The surface that the binder covered was mostly helical, with a strip of acidic and hydrophobic side chains, a short acidic loop, and a neighbouring patch of more mixed chemistry. It belonged to a bacterial HPt domain-containing protein.

The target sequence: MSVETSTVESVLNLAEAMSNLDGDTELLQEIMEIFLETAEGQLAAIQSGIEAGDVKQVAVDAHGMKGGASNFCARNFVNCALKLELKAKEGNLDGAQELLDNMQEAFRELQEVATFINWDEVEKNWNN

The starting design, a 91-residue minibinder: SLAEALQEVVDEAVGKMDEVLDELKADPGVTPKVYRKAKKLKRIISGQLDDWAEELEGEDDPDDAIEMMKQLAPQYLKTFRLVVDRFVEKQ

In silico complex, binder last:
């Protein structure tokens, strides 16, 4: 097992993601690519919501990113997004900046490992 | 009831996805493979909307729950449209 493969598996559960999508590698890849392309804007919107004290906006936006990342089983990012969502649903944003910072760190990790995904190998592993 | 109001938001979003599927089915430039992927994506997103509606039934303030659902549903529809458009572009 290569170092890149071990690193990807520590951040993403692609076997579970493929099972959830009935082995549709192209769909999984496209959902992930769209998420990665839009995530910086979504994180910036959350930052703005925290600065404005808009608890509802933060909860909605964190939930949306949690749902998007769940499709490709990025468990650490999903957990970070869940924590921020739950904080916002309590009706206050005390400590929300640290939770967003954790979410941003998890996103950078996800963004980096995504460059190492071998989609042909992901498909071969599913078909075997 | 809250459950009925949330279901109405889900049904509206599903209906918009069905409109897109009808357009794809009628378009001779869209392959059956892309149509099948769009149908699968609609099923996935519909399940996500159903899960969110079920969660929001537990909220203490029904007006807040409905408002949240009305804000979330367009985000899921945007994802649906972006992914479908990408498949059509790539075929």
């Amino acid at each position: 097992m290569s170092v890149e493969t071990s690193t990807v598996e520590s951040v993403l559960n692609l076997a579970e993601a493929m099972s959830n999508l009935d082995g549709d590698t192209e769909l999984l890849q496209e959902i992930m690519e769209i998420f990665l392309e839009t995530a910086e804007g979504q994180l910036a919107a959350i930052q703005s919501g925290i600065e404005a004290g808009d608890v509802k906006q933060v909860a909605v936006d964190a939930h949306g990113m949690k749902g998007g990342a769940s499709n490709f089983c990025a468990r650490n990012f999903v957990n970070c997004a869940l924590k921020l969502e739950l904080k916002a649903k309590e009706g206050n944003l005390d400590g929300a900046q640290e939770l967003l910072d954790n979410m941003q760190e998890a996103f950078r990790e996800l963004q980096e490992v995504a460059t190492f995904i071998n989609w042909d190998e992901v498909e071969k592993n599913w078909n075997n | 009831s809250l459950a009925e109001a949330l279901q109405e938001v889900v049904d509206e979003a599903v209906g918009k996805m069905d409109e897109v599927l009808d357009e794809l089915k009628a378009d001779p430039g869209v392959t059956p493979k892309v149509y099948r992927k769009a149908k699968k994506l609609k099923r996935i997103i519909s399940g996500q909307l159903d899960d969110w509606a079920e969660e929001l039934e537990g909220e203490d303030d029904p007006d807040d729950a409905i408002e949240m659902m009305k804000q979330l549903a367009p985000q899921y529809l945007k994802t649906f449209r972006l992914v479908v458009d990408r498949f059509v572009e790539k075929q």

Every structure and change in binding here was computed, and none was measured. The binder met the target through its second and third helices, and each variant was made from the best design so far.

## Variant 1: K37L and V83I

With K37L and V83I in place, the target was predicted to be engaged better than by the starting design. On helix 2, Leu37 gave up lysine's salt bridges to target Asp24 and Glu26 and only grazed them. On helix 3, Ile83 kept valine's contacts with target Glu30 and Ile34 and also reached Ile31. Both swaps were carried forward, though this comparison could not divide the credit.

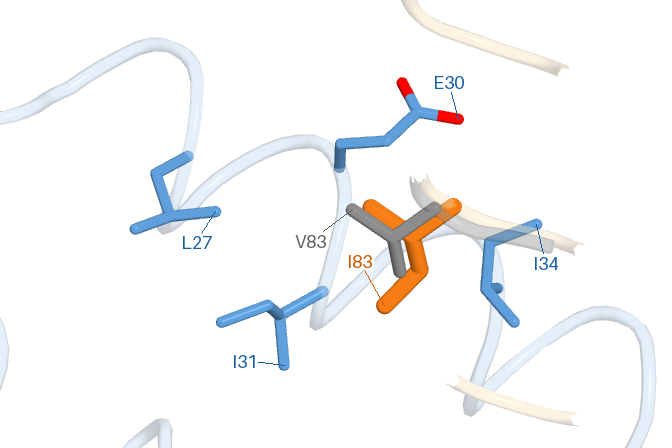
V83I beside target Glu30, Ile31 and Ile34, with the old side chain gray, the new one orange and target residues blue. Here and below, any dashes link polar atoms that lie close in one sampled model; only those that persist from model to model count as bonds in the text.

## Variant 2: L72M and F87Y

When L72M and F87Y were made, the binder was expected to bind far worse. Met72 added target Gly64 to leucine's contacts with Val60 and His63. Tyr87 stayed against target Leu27 and Glu30, adding a hydrogen bond to the Leu27 backbone. Elsewhere, binder Arg36 and Lys40 lost salt bridges to the acidic loop. Neither swap could be blamed alone.

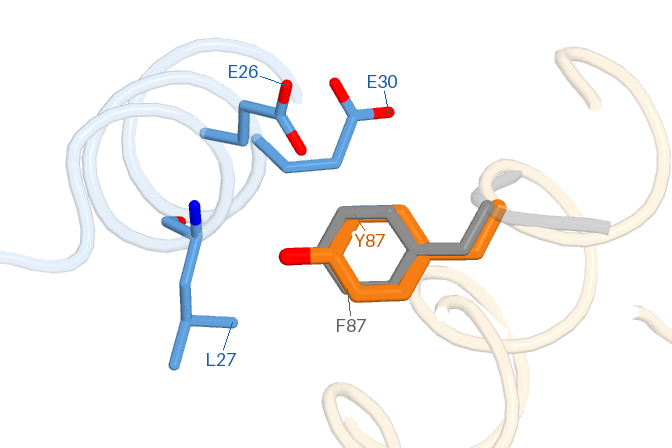
F87Y beside target Glu26, Leu27 and Glu30.

## Variant 3: L41F and E55D

In predicted binding, the variant with L41F and E55D was impaired. Phe41 lay against target Leu27 and Ile31, as leucine had. The shorter Asp55 escaped the like charge of target Glu85 but lost the salt bridge to Lys89. Either that loss or the bulkier ring may have been responsible.

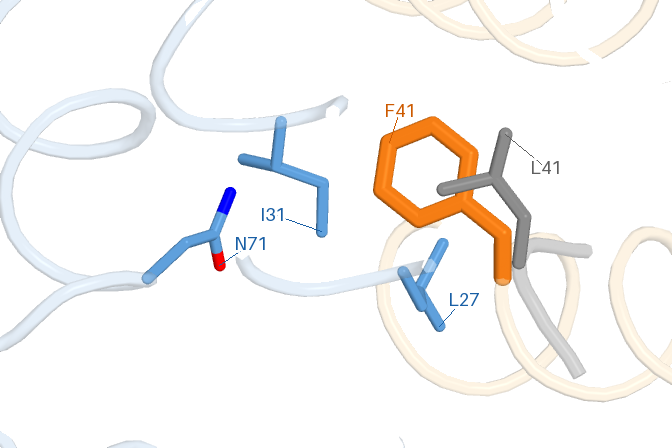
L41F with target Leu27, Ile31 and Asn71.

## Variant 4: M68I

With M68I in place, the modelled hold on the target was far weaker than in the best design so far. Isoleucine still touched target Val60, as methionine had, but binder Gln71 lost its own contact there. Branching close to the backbone may have suited this spot poorly.

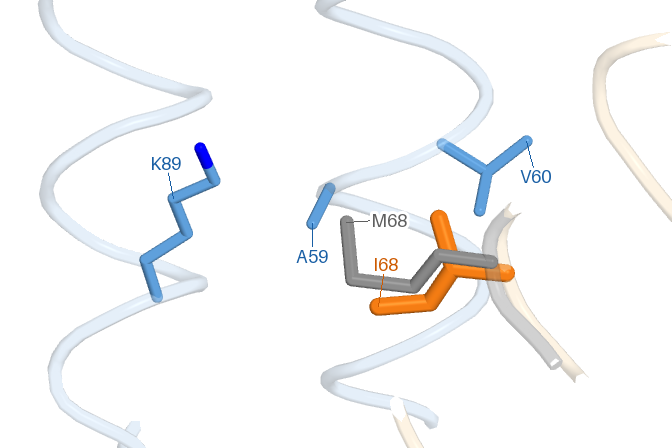
M68I near target Ala59, Val60 and Lys89.

## Variant 5: K33E and L82K

Once K33E and L82K were made, the binder was predicted to bind worse. Glu33 replaced a salt bridge to target Glu26 with a like charge nearby. Lys82 kept leucine's contact with target Ile34, but brought a charge to a hydrophobic neighbour. Either could have hurt, despite a new bridge from binder Glu55 to target Lys66.

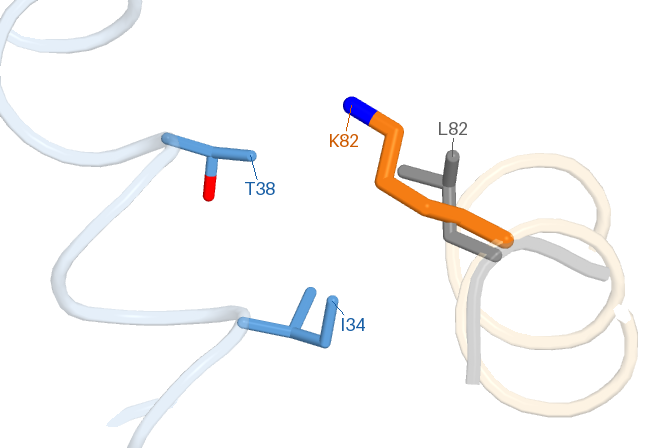
L82K beside target Ile34 and Thr38.

## Variant 6: M68V

As for computed binding, the M68V variant was severely impaired. Methionine had rested on target Val60, whereas valine made no lasting contact, and binder Gln48 lost its hydrogen bond to the backbone of target Gly67. Together with isoleucine, this suggested that position 68 needed a long, flexible side chain.

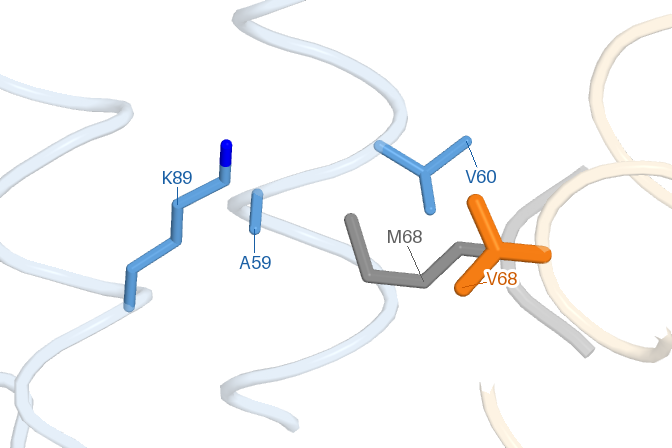
M68V near target Ala59, Val60 and Lys89.

## Variant 7: F87W

With F87W, predicted engagement fell far below that of the best design so far. Tryptophan kept phenylalanine's contacts with target Leu27 and Glu30. Binder Ile44 and Trp52 gained contacts, but salt bridges to target Asp22 and Lys89 disappeared, and binder Leu72 left target Val60. The larger ring probably shifted how the binder sat.

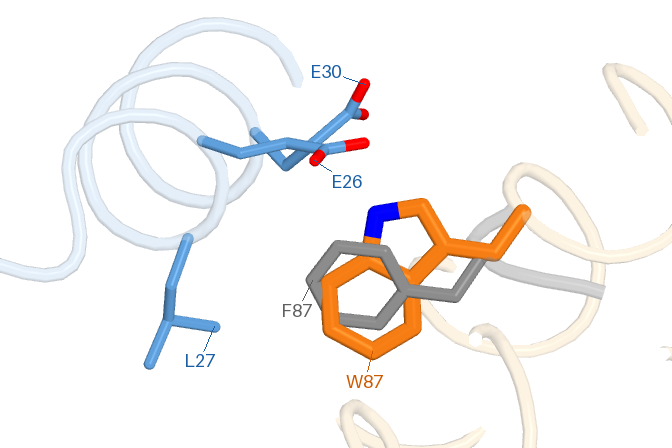
F87W beside target Glu26, Leu27 and Glu30.

## Variant 8: W52L

When W52L was made, the binder was expected to bind about equally well. Leucine lay against target His63 as tryptophan had, suggesting that this contact did not require a large ring. Binder Met68 gained contacts while Lys40, Leu41 and Gln48 lost some. The swap was not kept.

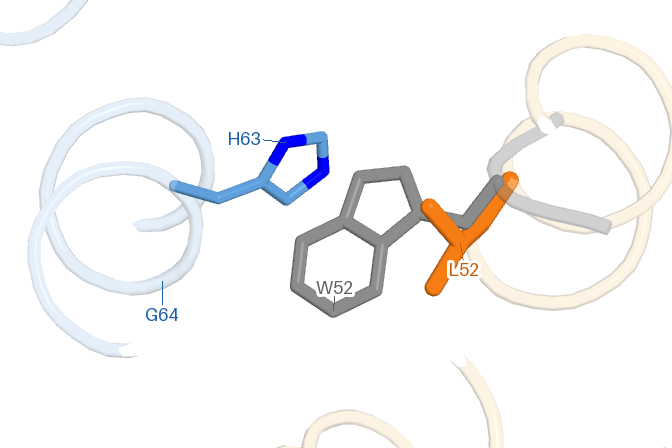
W52L with target His63 and Gly64.

## Variant 9: L37Y

In predicted binding, the L37Y variant was improved. Where leucine had only brushed target Asp24, Glu26 and Leu27, tyrosine settled against them. A broad ring with a polar tip plausibly suited this partly acidic, partly hydrophobic edge. Although binder Lys40 and Leu41 gave up some packing nearby, Tyr37 was carried forward.

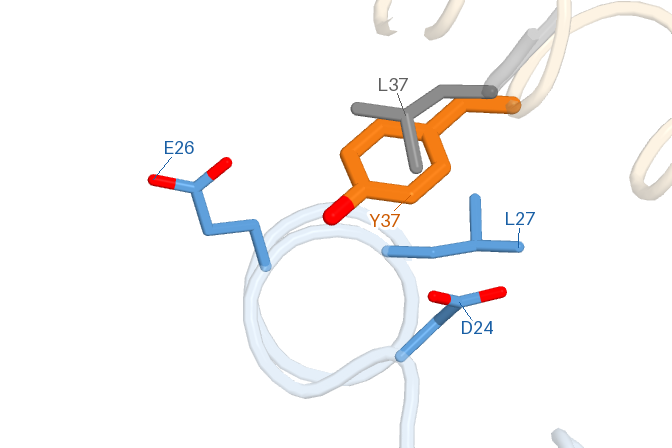
L37Y beside target Asp24, Glu26 and Leu27.

## Variant 10: Y76V and K90Y

With Y76V and K90Y in place, modelled engagement was worse than in the best design so far. Tyr76 had only skimmed target His63, Gly64 and Gly67, whereas Lys90 had formed salt bridges to target Glu30 and Glu33. Neither replacement held a steady contact. The lost charge pairing seemed the likelier cause, but it was not tested alone.

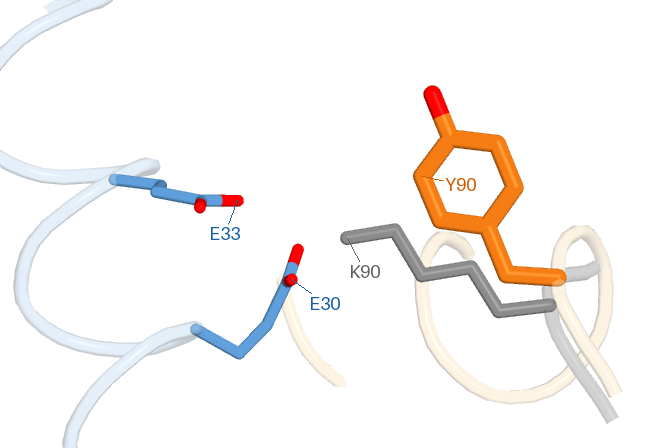
K90Y near target Glu30 and Glu33.

## Variant 11: R86G

Once R86G was made, the binder was predicted to bind far worse. Arginine had leaned on target Glu30 and formed salt bridges to Glu30 and Glu37. The variant could not be placed reliably on the target, so its contacts were unknown. Glycine removed the charged side chain and may also have loosened helix 3.

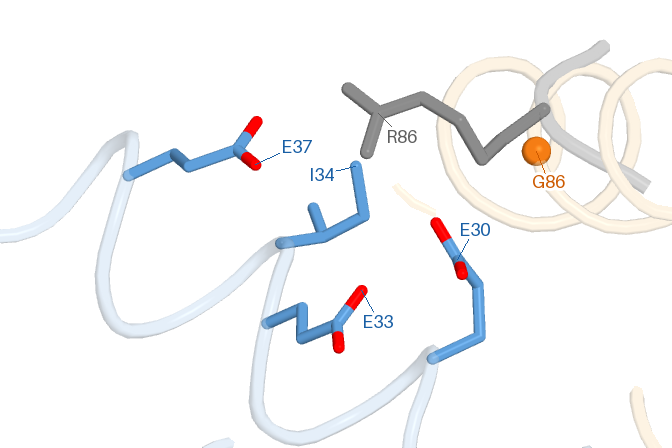
R86G, laid onto the earlier design's pose, near target Glu30 and Glu37.

## Variant 12: I83V

In computed binding, the I83V variant was impaired. The return to valine preserved contacts with target Glu30 and Ile34 but lost Ile31. This isolated one of the first swaps, and suggested that isoleucine's extra carbon helped by reaching further across the hydrophobic patch.

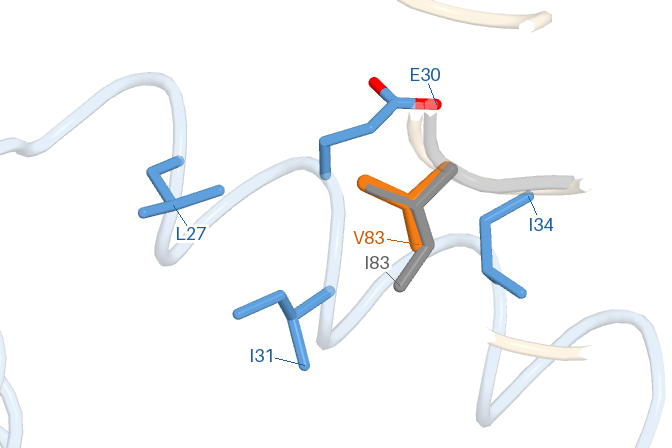
I83V beside target Glu30, Ile31 and Ile34.

## Variant 13: D64S

With D64S in place, the target was predicted to be engaged about as well as by the best design so far. Serine still touched target Lys56 but lacked aspartate's salt bridge to it, so that pairing apparently contributed little. The binder kept Asp64.

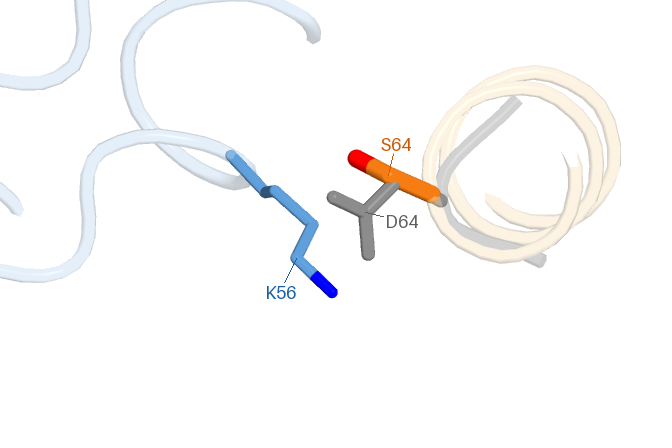
D64S beside target Lys56.

## Variant 14: W52Y

When W52Y was made, the binder was expected to bind better. Tryptophan had touched target His63 and Lys89, while tyrosine touched only His63, so the contacts did not explain the gain. Perhaps the smaller, hydroxyl-bearing ring fitted this polar neighbourhood better than either tryptophan or leucine. Tyr52 was carried forward.

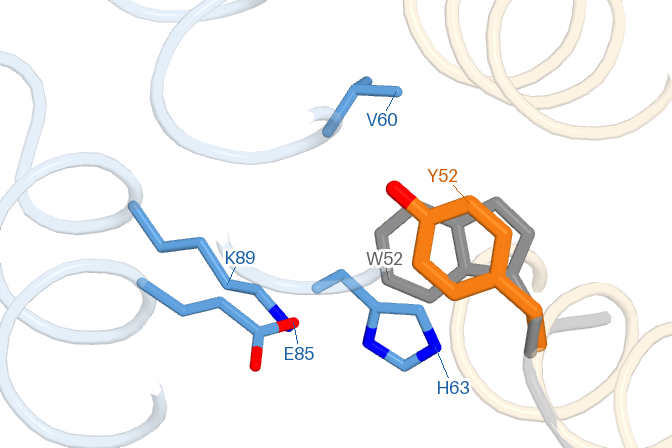
W52Y with target Val60, His63, Glu85 and Lys89.

## Variant 15: L41W and Y76Q

In modelled binding, the variant with L41W and Y76Q was essentially unchanged. Trp41 met target Ile31 as leucine had, while Gln76 lost tyrosine's contact with target Gly64. Binder Glu67 and Leu72 picked up contacts with target Lys56 and His63, respectively. The swaps may have been harmless or offset each other, and neither was kept.

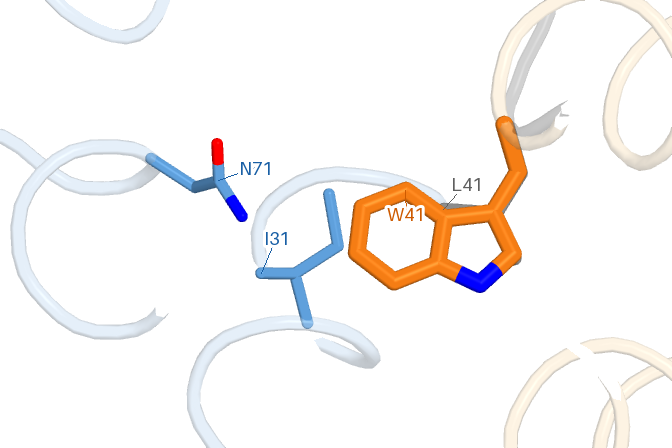
L41W near target Ile31 and Asn71.

## Variant 16: R36H and R86H

With R36H and R86H in place, predicted engagement roughly matched the best design so far. His36 formed a hydrogen bond to target Asp24, which arginine had scarcely reached. His86 stayed against target Glu30, trading arginine's salt bridges for a hydrogen bond, and binder Lys90 lost its bridge to target Glu33. A gain at one position may have masked a loss at the other. Neither swap was kept.

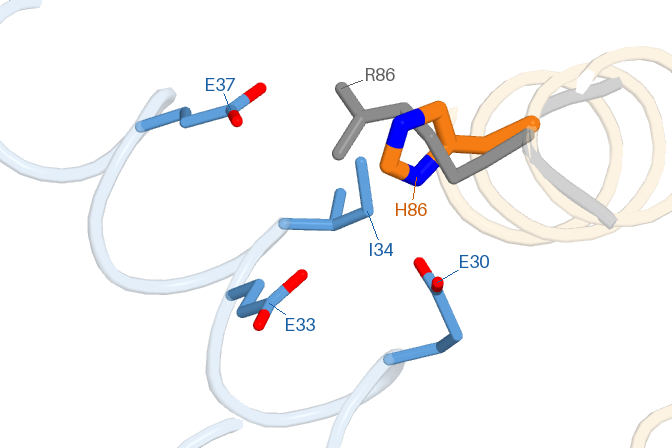
R86H with target Glu30, Glu33, Ile34 and Glu37.

## The design and its target

The best design overall came from variant 14. It carried K37Y, W52Y and V83I, and was predicted to bind far better than the start.

Its sequence: SLAEALQEVVDEAVGKMDEVLDELKADPGVTPKVYRYAKKLKRIISGQLDDYAEELEGEDDPDDAIEMMKQLAPQYLKTFRLIVDRFVEKQ

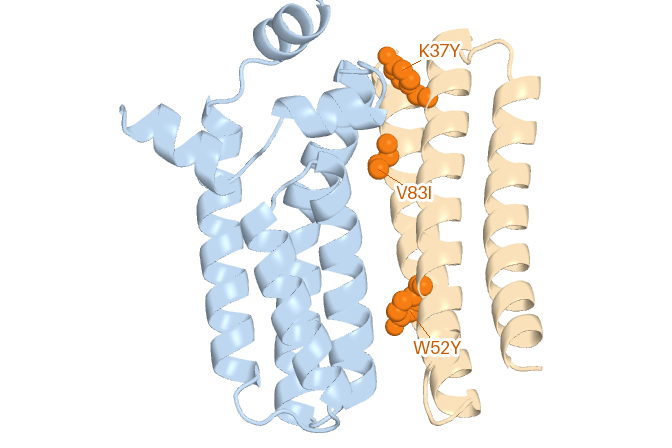
The final complex, with the target pale blue, the binder pale orange and the side chains that differ from the start as orange spheres.

So what did this target want? Along its acidic and hydrophobic strip, the predictions favored binder Tyr37 against target Asp24, Glu26 and Leu27, binder Ile83 reaching target Ile31, and binder Phe87 on target Leu27 and Glu30. Around these, they favored positive partners for the target's glutamates, most clearly Arg86, although histidine was tolerated there alongside His36. Support for binder Lys33 and Lys90 came only from paired swaps.

On the neighbouring patch, the predictions favored a flexible methionine at binder position 68 against target Val60, and tyrosine at 52 against target His63, while the charge at binder position 64 mattered little. The binder changes they most clearly disfavored were short, branched side chains at 68, tryptophan at 87 and glycine at 86.